# Substitutions in an antibody Fv designed against NATD1

The starting design is an antibody Fv, a pair of heavy and light variable domains, modelled against the protein NATD1 from Lampyrinae. Every structure here is a computer prediction, and every outcome is calculated from the predicted interface rather than measured.

Target sequence: MSKPYFTRYFTYFNNPLRLVGSTKIFRSFSRSQSKINELQDQPERKILSLQLDERNIATVQYERNGDTVDLIHSEIPSELQGKGYGHILAQKTFDYIVENNLRMKITCEFLQKVFEKNKSKYGKYVA

Starting design: VH: QVQLQQSGPGLVKPSQTLSLTCTVAGGSISNAKFAWSWIRQPAGKGLEWIGRIWGSGSSSYNPSLKSRVTISVDTSKNQFSLRLSSVTAEDTAVYYCARIKFISGLLAFFMDVWGKGTTVTVSS VL: AIRMTQSPSSLSASVGDRVTITCQASQDIDRFLNWYQQKPGKAPKLLIYVTSILQTGVPSRFSGSGFGTDFTFTISSLQPEDIATYYCQQDFSEPWTFGQGTKLEIK

Computed backbone of the complex, before any changes:
């Protein structure tokens, strides 16, 4: 039911590679904190990211042209696939589009499948 | 493992279009964990990133070259290509193709596989 | 575009020496920095990604560290086969940019 807490640099902290700069990971968030189940936008990197737990981050790679966001590819960590996290990622991504008054192009096949099941809510936001 | 095989002419006349092709062997250009890039290096100089393309066709270019460059993908041939228009002697360089690997858990991009390079000379 | 500045531009060292190369970014790039080795006449080869993670097959004498704007690449005990030019490269923001390179020679 409850999540234990928000992580600050969860990906580095709990990934098998989290020992990279490990001493600094506990203290150094760069510019932002990652919160579990909160979608983060990194426009410089063209990534939407969603911290799923202490070790796992899901991503949507995108290209933005003005107010239209092309959602190119989504990825769920392999150990969490098949457990509904893709649907959660998709809905949070579509909600992000709505909340920011953007339009979307859905190139990613998985996101397109979720969109088809939710057309009534998100249909007017497709470019 | 994955190898990148470059092809294309090594001599191009000024004002013409440079056209190079990179064939992906041992893997699929459509694998969404990877993007595909071109980099160039004038003789004795450093490296300049030209741009990249996803297997979906989504591309991004270095602004320094944006008006003259096109990168395209042909999934049926497992290839991606570079076209650079209106070349001058300043475009003389070794051109590399490279695979970009993305690791979602690290939010990181790096070029882990490189072609051997194609020396391109722009000369009358 | 993010400028990457390497120091020194070239150096000469003896086998067994500890070699240090620095890379400075013109803005905060967090830890999104990679190191490549380029031997004469060859394509670059990835050595290190995400500041400090060694690519598979890279000897443990190579290491990297840093965060933000200041990064360091180290060869703990220089070997003859390490003659190359070394490049840092940021993947924080497109266009991706390389340092100007550090040419390493053996005395």
């Amino acid at each position: 039911m409850s999540k234990p807490y928000f992580t600050r640099y969860f990906t580095y902290f709990n990934n098998p590679l989290r020992l990279v700069g490990s001493t600094k990971i506990f203290r150094s968030f760069s510019r932002s904190q990652s919160k579990i189940n909160e979608l983060q936008d990194q426009p410089e990197r063209k990534i939407l990211s969603l911290q799923l737990d202490e070790r796992n981050i899901a991503t949507v790679q995108y290209e933005r042209n003005g107010d239209t966001v092309d959602l190119i590819h989504s990825e769920i960590p392999s150990e969490l696939q098949g457990k509904g996290y893709g649907h959660i990622l998709a809905q949070k991504t579509f909600d992000y589009i709505v909340e920011n008054n953007l339009r979307m192009k859905i190139t990613c096949e998985f996101l397109q499948k979720v969109f088809e099941k939710n057309k009534s809510k998100y249909g007017k936001y497709v470019a | 493992q994955v190898q990148l095989q470059q092809s294309g002419p090594g001599l191009v006349k000024p004002s013409q279009t440079l056209s190079l092709t990179c064939t992906v062997a041992g893997g699929s250009i459509s694998n969404a964990k990877f993007a595909w890039s071109w980099i160039r290096q004038p003789a004795g100089k450093g490296l300049e990133w030209i741009g990249r393309i996803w297997g979906s066709g989504s591309s991004s270019y270095n602004p320094s070259l944006k008006s003259r460059v096109t990168i395209s993908v042909d999934t049926s041939k497992n290839q991606f290509s570079l076209r650079l228009s209106s070349v001058t002697a300043e475009d003389t360089a070794v051109y590399y193709c490279a695979r970009i690997k993305f690791i979602s858990g690290l939010l990181a991009f790096f070029m882990d596989v490189w072609g051997k390079g194609t020396t391109v000379t722009v000369s009358s | 575009a993010i400028r990457m500045t390497q120091s020194p531009s070239s150096l000469s060292a003896s086998v067994g020496d500890r070699v240090t190369i620095t890379c400075q970014a013109s803005q905060d790039i967090d830890r999104f920095l990679n190191w490549y080795q380029q031997k004469p006449g060859k394509a670059p080869k990835l050595l290190i990604y995400v500041t400090s993670i060694l690519q598979t097959g890279v000897p443990s004498r190579f290491s990297g560290s840093g965060f933000g704007t200041d990064f360091t690449f180290t060869i703990s005990s220089l070997q003859p086969e390490d003659i190359a030019t070394y490049y840092c490269q940021q993947d924080f923001s497109e266009p991706w940019t390389f340092g100007q390179g550090t040419k390493l020679e053996i005395k």

Residues are numbered sequentially along each chain. The heavy CDR3 loop lies across the target's strands, with Phe102 against target Ile47, Thr59 and Gln61, and Leu107 and Phe109 also meeting Ile47. From CDR2, heavy Trp54 and Ser58 rest on target Ile72. Light Phe32, Asp91 and Phe92 gather around Arg45 in a target loop, and light Glu94 forms a salt bridge with target Lys46. Each mutant is compared with the parent sequence, meaning the best design so far.

Mutant 1. Light I53E and F92Y are introduced together. Ile53 has no steady contact, while Phe92 lies against target Glu44 and Arg45, its backbone hydrogen-bonding to the latter. Predicted binding is about the same, so the parent sequence stays. Tyr92 keeps those contacts, as a similar ring might be expected to, and Glu53 gains a salt bridge to target Lys24 with no evident net benefit.

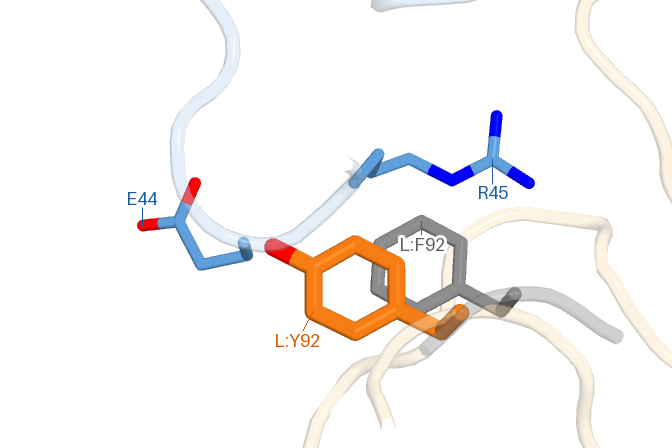
Light F92Y beside target Glu44 and Arg45, with the old side chain gray, the new one orange and target residues blue. Each close-up shows one of several predicted models, with close polar atoms joined by dashes; a bond that most other predictions lack is treated as absent in the text.

Mutant 2. Heavy F102M replaces the ring resting on target Ile47, Thr59 and Gln61, and light R31S changes a residue with no steady contact. Predicted affinity falls sharply. The antibody can no longer be placed reliably, perhaps because flexible methionine cannot reproduce the ring's flat packing surface.

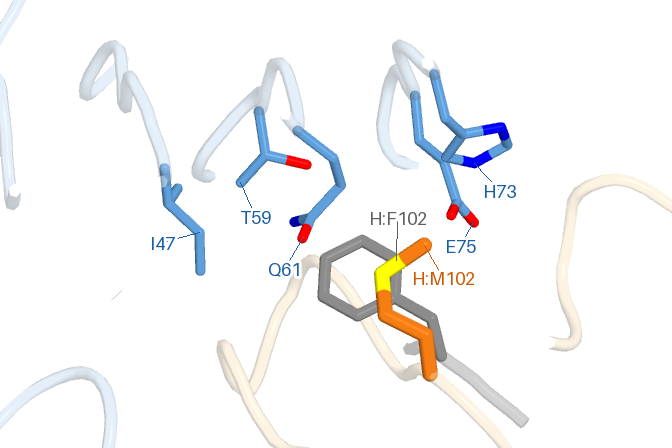
Heavy F102M with target Ile47, Thr59 and Gln61.

Mutant 3. Heavy S59Y alters a serine that grazes target Glu63, and light F32T removes a ring from target Arg45. The pair is predicted to be severely damaging. No dependable pose emerges, so contacts cannot show whether added bulk or lost packing is responsible.

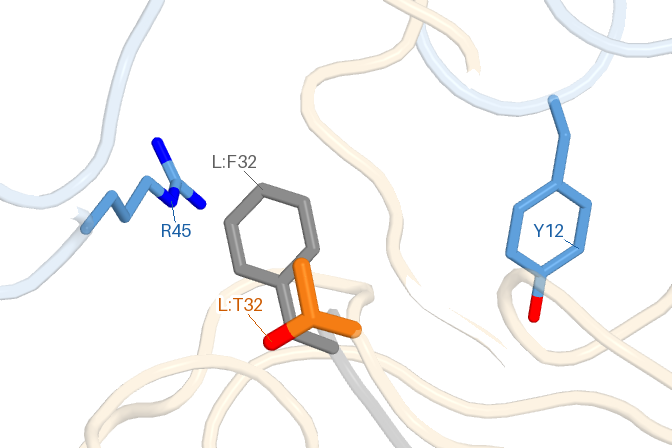
Light F32T near target Tyr12 and Arg45.

Mutant 4. Heavy S56G accompanies light D28N and I53Q. Ser56 brushes target Ile72 and Thr107, Asp28 forms a salt bridge with target Arg31, and Ile53 has no regular partner. The set is predicted to be tolerated, without gain, and is not kept. None of the new residues holds a contact, suggesting that this salt bridge is dispensable.

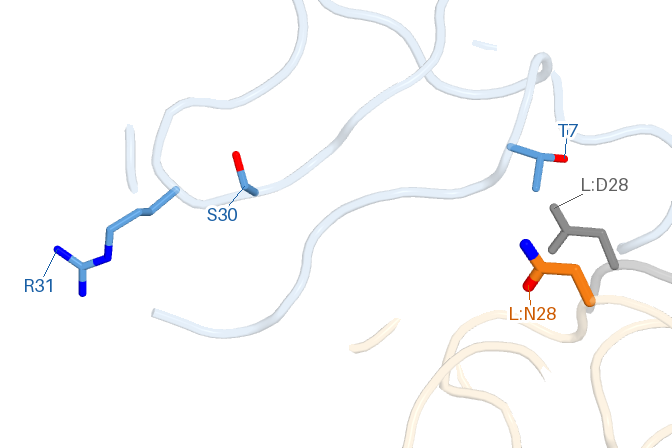
Light D28N with target Ser30 and Arg31.

Mutant 5. The light chain takes D28S, Y49F and S93Y. Asp28 pairs with target Arg31, Tyr49 makes no lasting contact, and Ser93 just reaches target Glu44. The modelled interaction gets much weaker. In a shifted pose, Tyr93 settles against Glu44 while light Phe92 loses it. The Arg31 bridge also goes, but mutant 4 tolerated that, so disturbed packing around Glu44 seems the likelier cause.

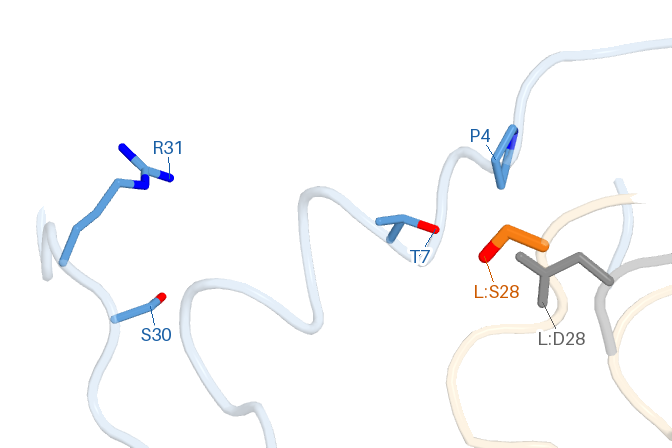
Light D28S near target Thr7, Ser30 and Arg31.

Mutant 6. Heavy S56L enlarges the serine skimming target Ile72 and Thr107, while light F92V replaces the ring against target Glu44 and Arg45. This mutant underperforms badly in silico. Leu56 leans on Thr107, but Val92 hardly reaches its partners and loses the backbone hydrogen bond. Valine is probably too short to cover the surface that phenylalanine and tyrosine both span.

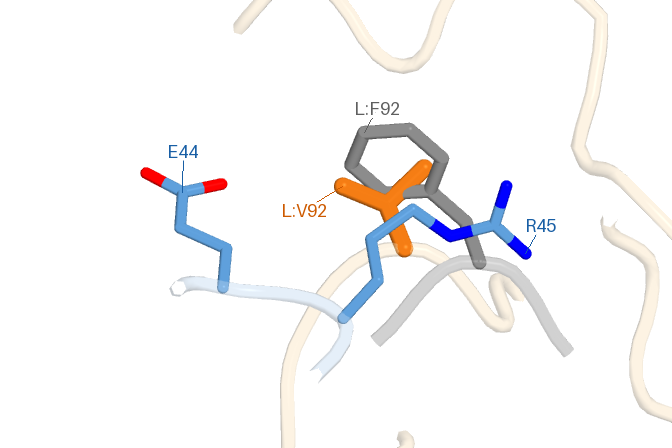
Light F92V beside target Glu44 and Arg45.

Mutant 7. Heavy S58I and F102Q change the serine on target Ile72 and the ring over target Ile47, Thr59 and Gln61. Predicted binding is far weaker. The pose is uncertain, but polar glutamine is plausibly a poor partner for hydrophobic Ile47, and the branched Ile58 may add crowding.

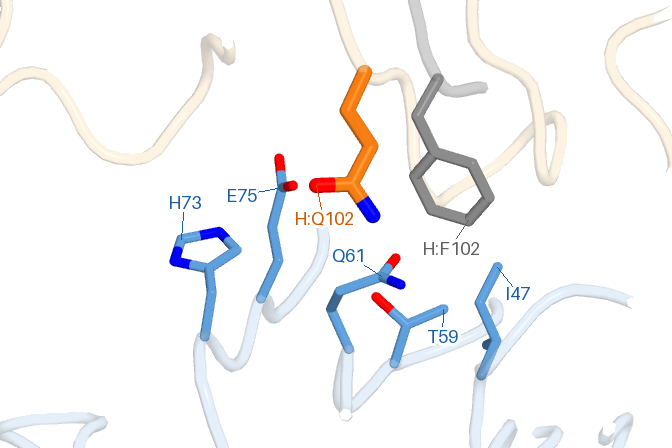
Heavy F102Q with target Ile47, Thr59 and Gln61.

Mutant 8. Heavy S58R joins light D30N and F92S. Ser58 rests on target Ile72, Asp30 lightly touches target Tyr9 and Ser30, and Phe92 covers target Glu44 and Arg45. Predicted affinity falls steeply. No trustworthy arrangement is found. Losing the ring at light 92 would fit mutant 6, though the long, charged arginine could also contribute.

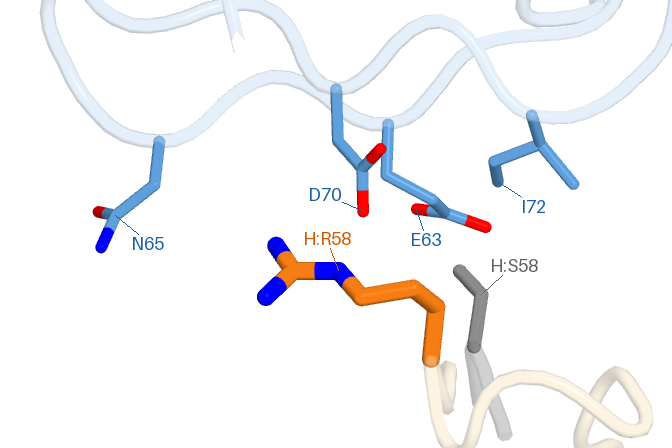
Heavy S58R among target Glu63, Asp70 and Ile72.

Mutant 9. Heavy S56A changes a marginal contact with target Ile72 and Thr107, and heavy F102L puts leucine where the ring meets target Ile47, Thr59 and Gln61. The result is much weaker predicted binding. The complex has no well-defined pose. Since position 56 accepted glycine earlier, suspicion falls on Leu102: hydrophobicity alone may not replace an aromatic shape.

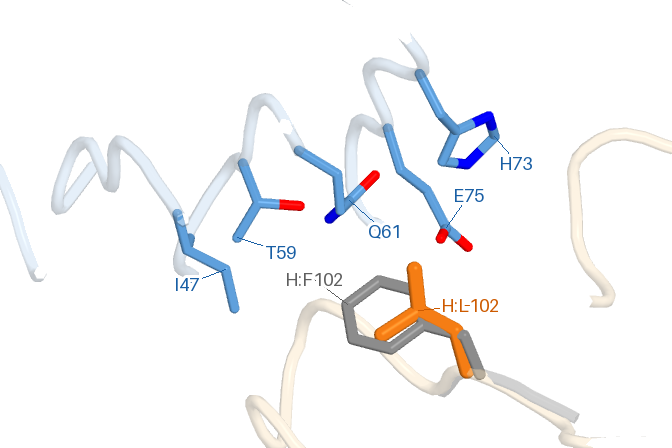
Heavy F102L near target Ile47, Thr59 and Gln61.

Mutant 10. Heavy F109D comes with light F32K and Y49N. Both phenylalanines lie against target Arg45, Phe109 also meets target Ile47, and Tyr49 has no steady partner. The combination is predicted to be highly damaging. Asp109 only grazes target Gln61, Lys32 brings positive charge close to Arg45, and other packing is lost as the pose moves. Repulsion and lost hydrophobic contact probably both matter.

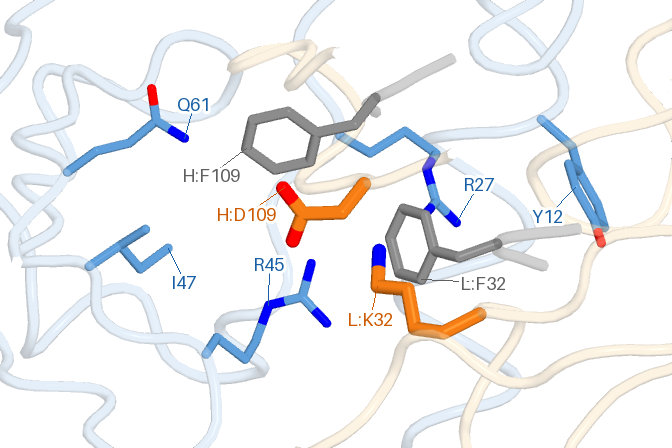
Light F32K and heavy F109D with target Arg45, Ile47 and Gln61.

Mutant 11. Heavy M111L changes a residue without steady target contact, and light D91T replaces an aspartate that holds target Arg45 by a salt bridge and a backbone hydrogen bond. Predicted affinity rises, and this becomes the parent sequence. Thr91 keeps only the backbone bond, and Leu111 gains no contact. The contacts do not explain the improvement, although the pose does shift.

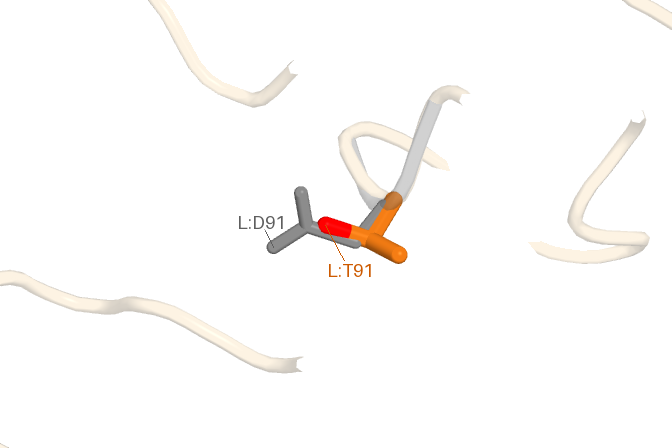
Light D91T, with the old binder laid onto the new pose and no target residue close enough to draw.

Mutant 12. Heavy F102R and L107E put charges in place of two side chains on target Ile47. Phe102 also meets target Thr59 and Gln61, and the Leu107 backbone bonds to target Arg45. In silico, the mutant greatly underperforms its parent sequence. Its placement is unresolved, possibly because burying charges against isoleucine costs them their hydration with little in return.

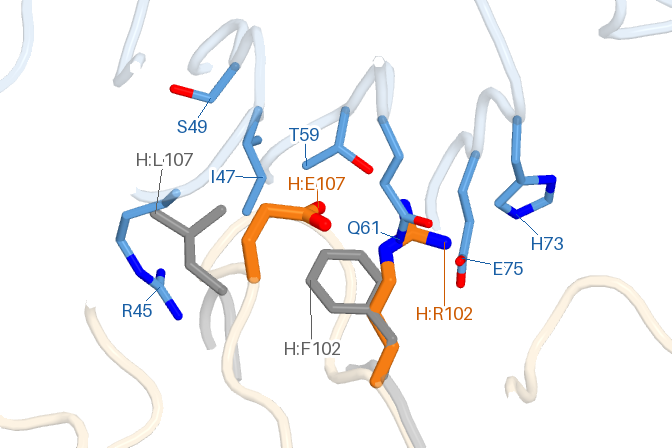
Heavy L107E and F102R, laid onto the earlier design's pose, with target Arg45, Ile47, Thr59 and Gln61.

Mutant 13. The heavy chain takes A35W and S104G. Ala35 has no steady contact, whereas Ser104 hydrogen-bonds to the backbone of target Ile57 and rests on target Thr59 and Glu75. The pair is predicted to be advantageous and is carried forward. Trp35 hydrogen-bonds to target Gln61 and lies against target Glu63 and Ile72, while the Gly104 backbone bonds to Glu75. As the pose adjusts, heavy Ala32 and Ser58 gain hydrogen bonds to target His73 and Asp70, respectively. Tryptophan, a broad ring with a hydrogen-bond donor, plausibly fills unused space, but neither substitution is tested alone.

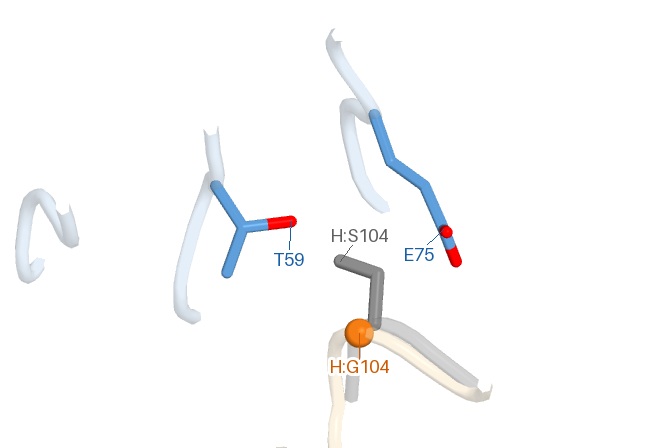
Heavy S104G with target Thr59 and Glu75, the old binder laid onto the new pose.

Mutant 14. Heavy A32G and G104V are combined with light I53K. Ala32 and Gly104 bond through their backbones to target His73 and Glu75, respectively, and Ile53 has no regular partner. The modelled interaction gets stronger, and all three enter the parent sequence. Gly32 keeps its bond, Lys53 holds no contact, and Val104 nestles against target Ala58, Thr59, Glu75 and Pro77. That added packing is the most visible explanation, though the other substitutions may help.

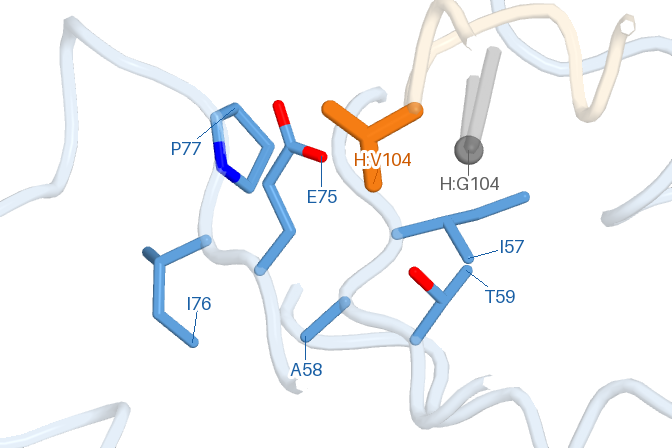
Heavy G104V among target Ala58, Thr59, Glu75 and Pro77.

Mutant 15. Heavy R52N removes a positive charge near target Lys46, and light F32I replaces the ring now against target Val20 and Arg45. Predicted affinity is essentially unchanged, and the parent sequence stands. Asn52 has no steady contact and Ile32 scarcely reaches Arg45, which loses backbone hydrogen bonds from the binder but gains a salt bridge with light Asp30. Better electrostatics may offset the lost contacts.

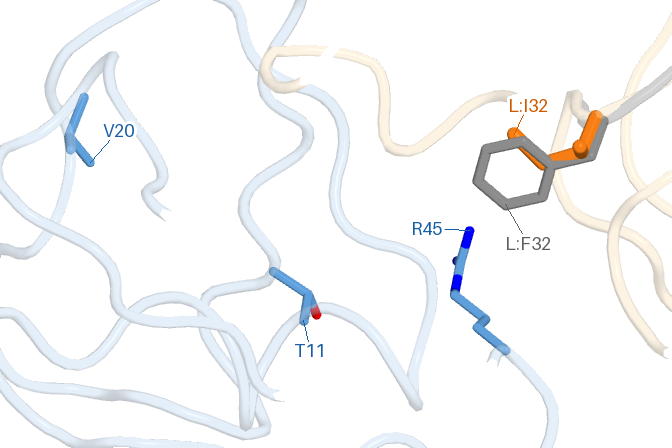
Light F32I near target Val20 and Arg45.

Mutant 16. Heavy G32K and F102H accompany light F32V. Gly32 bonds to target His73, Phe102 covers target Ile47, Thr59 and Gln61, and light Phe32 meets target Val20 and Arg45. Predicted binding is weaker. Heavy Lys32 trades its bond for a salt bridge to target Glu109, His102 packs and hydrogen-bonds with Gln61 alone, and light Val32 only brushes Arg45. The new polar contacts apparently fail to repay the lost packing.

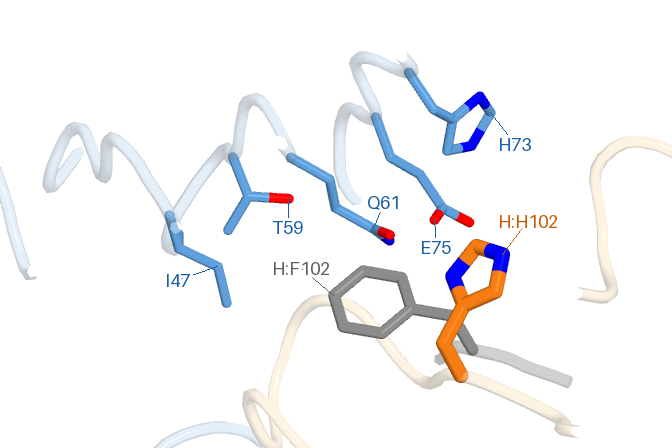
Heavy F102H with target Ile47, Thr59 and Gln61.

Mutant 17. Heavy A108S joins light R31K and F32D. Ala108 grazes target Arg45, light Arg31 skims target Tyr12, Asn15 and Leu19, and Phe32 lies on target Val20 and Arg45. The mutant performs about as well as the parent sequence in silico and is not adopted. Ser108 and Lys31 hold no contacts. Light Asp32 and Asp30 both form salt bridges with Arg45, perhaps compensating for the missing ring and a lost backbone bond from light Thr91.

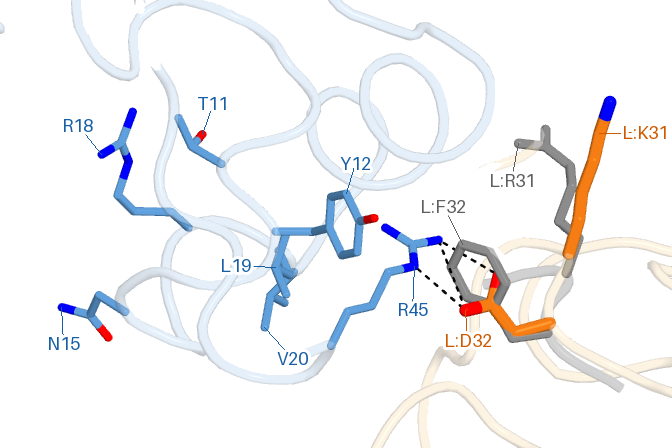
Light R31K and F32D with target Tyr12, Asn15, Leu19, Val20 and Arg45.

The best design overall is mutant 14, carrying heavy A32G, A35W, S104V and M111L and light I53K and D91T relative to the start. Its predicted binding is far stronger than the starting design's, and its interface is modelled with confidence.

Final design: VH: QVQLQQSGPGLVKPSQTLSLTCTVAGGSISNGKFWWSWIRQPAGKGLEWIGRIWGSGSSSYNPSLKSRVTISVDTSKNQFSLRLSSVTAEDTAVYYCARIKFIVGLLAFFLDVWGKGTTVTVSS VL: AIRMTQSPSSLSASVGDRVTITCQASQDIDRFLNWYQQKPGKAPKLLIYVTSKLQTGVPSRFSGSGFGTDFTFTISSLQPEDIATYYCQQTFSEPWTFGQGTKLEIK

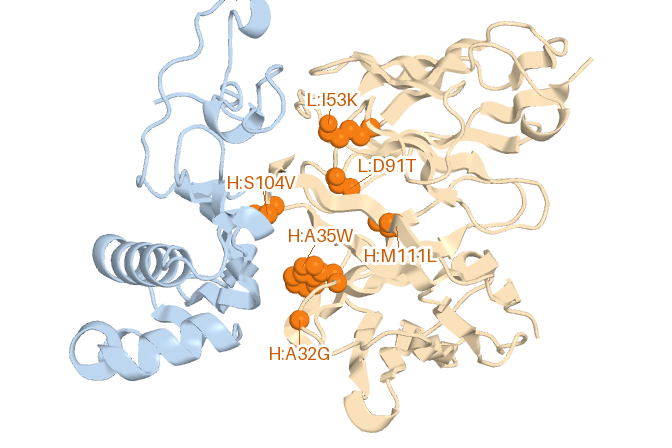
The final complex, with the target pale blue, the binder pale orange and side chains that differ from the start as orange spheres.

Against this target, the predictions favor broad aromatic and hydrophobic packing across the strands, although substitutions always come in groups and individual roles remain inferences. Phenylalanine at heavy 102 covers target Ile47, Thr59 and Gln61, supported by heavy Phe109. Tryptophans at heavy 35 and 54 meet target Ile72, and valine suits heavy 104, beside target Ala58 and Pro77. Small residues at heavy 32 and 58 supply hydrogen bonds to target His73 and Asp70.

Around target Arg45, the predictions favor an aromatic ring at light 92, and the best design keeps backbone bonds from light Thr91 and heavy Leu107, with light Glu94 pairing with neighbouring target Lys46. Light 32 is more permissive, accepting isoleucine or aspartate in mutants where Arg45 gains a salt bridge. The choices to avoid are replacing heavy Phe102, shrinking light 92, placing charges against target Ile47 and bringing positive charge up to Arg45. An extra salt bridge alone is no assurance of stronger predicted binding.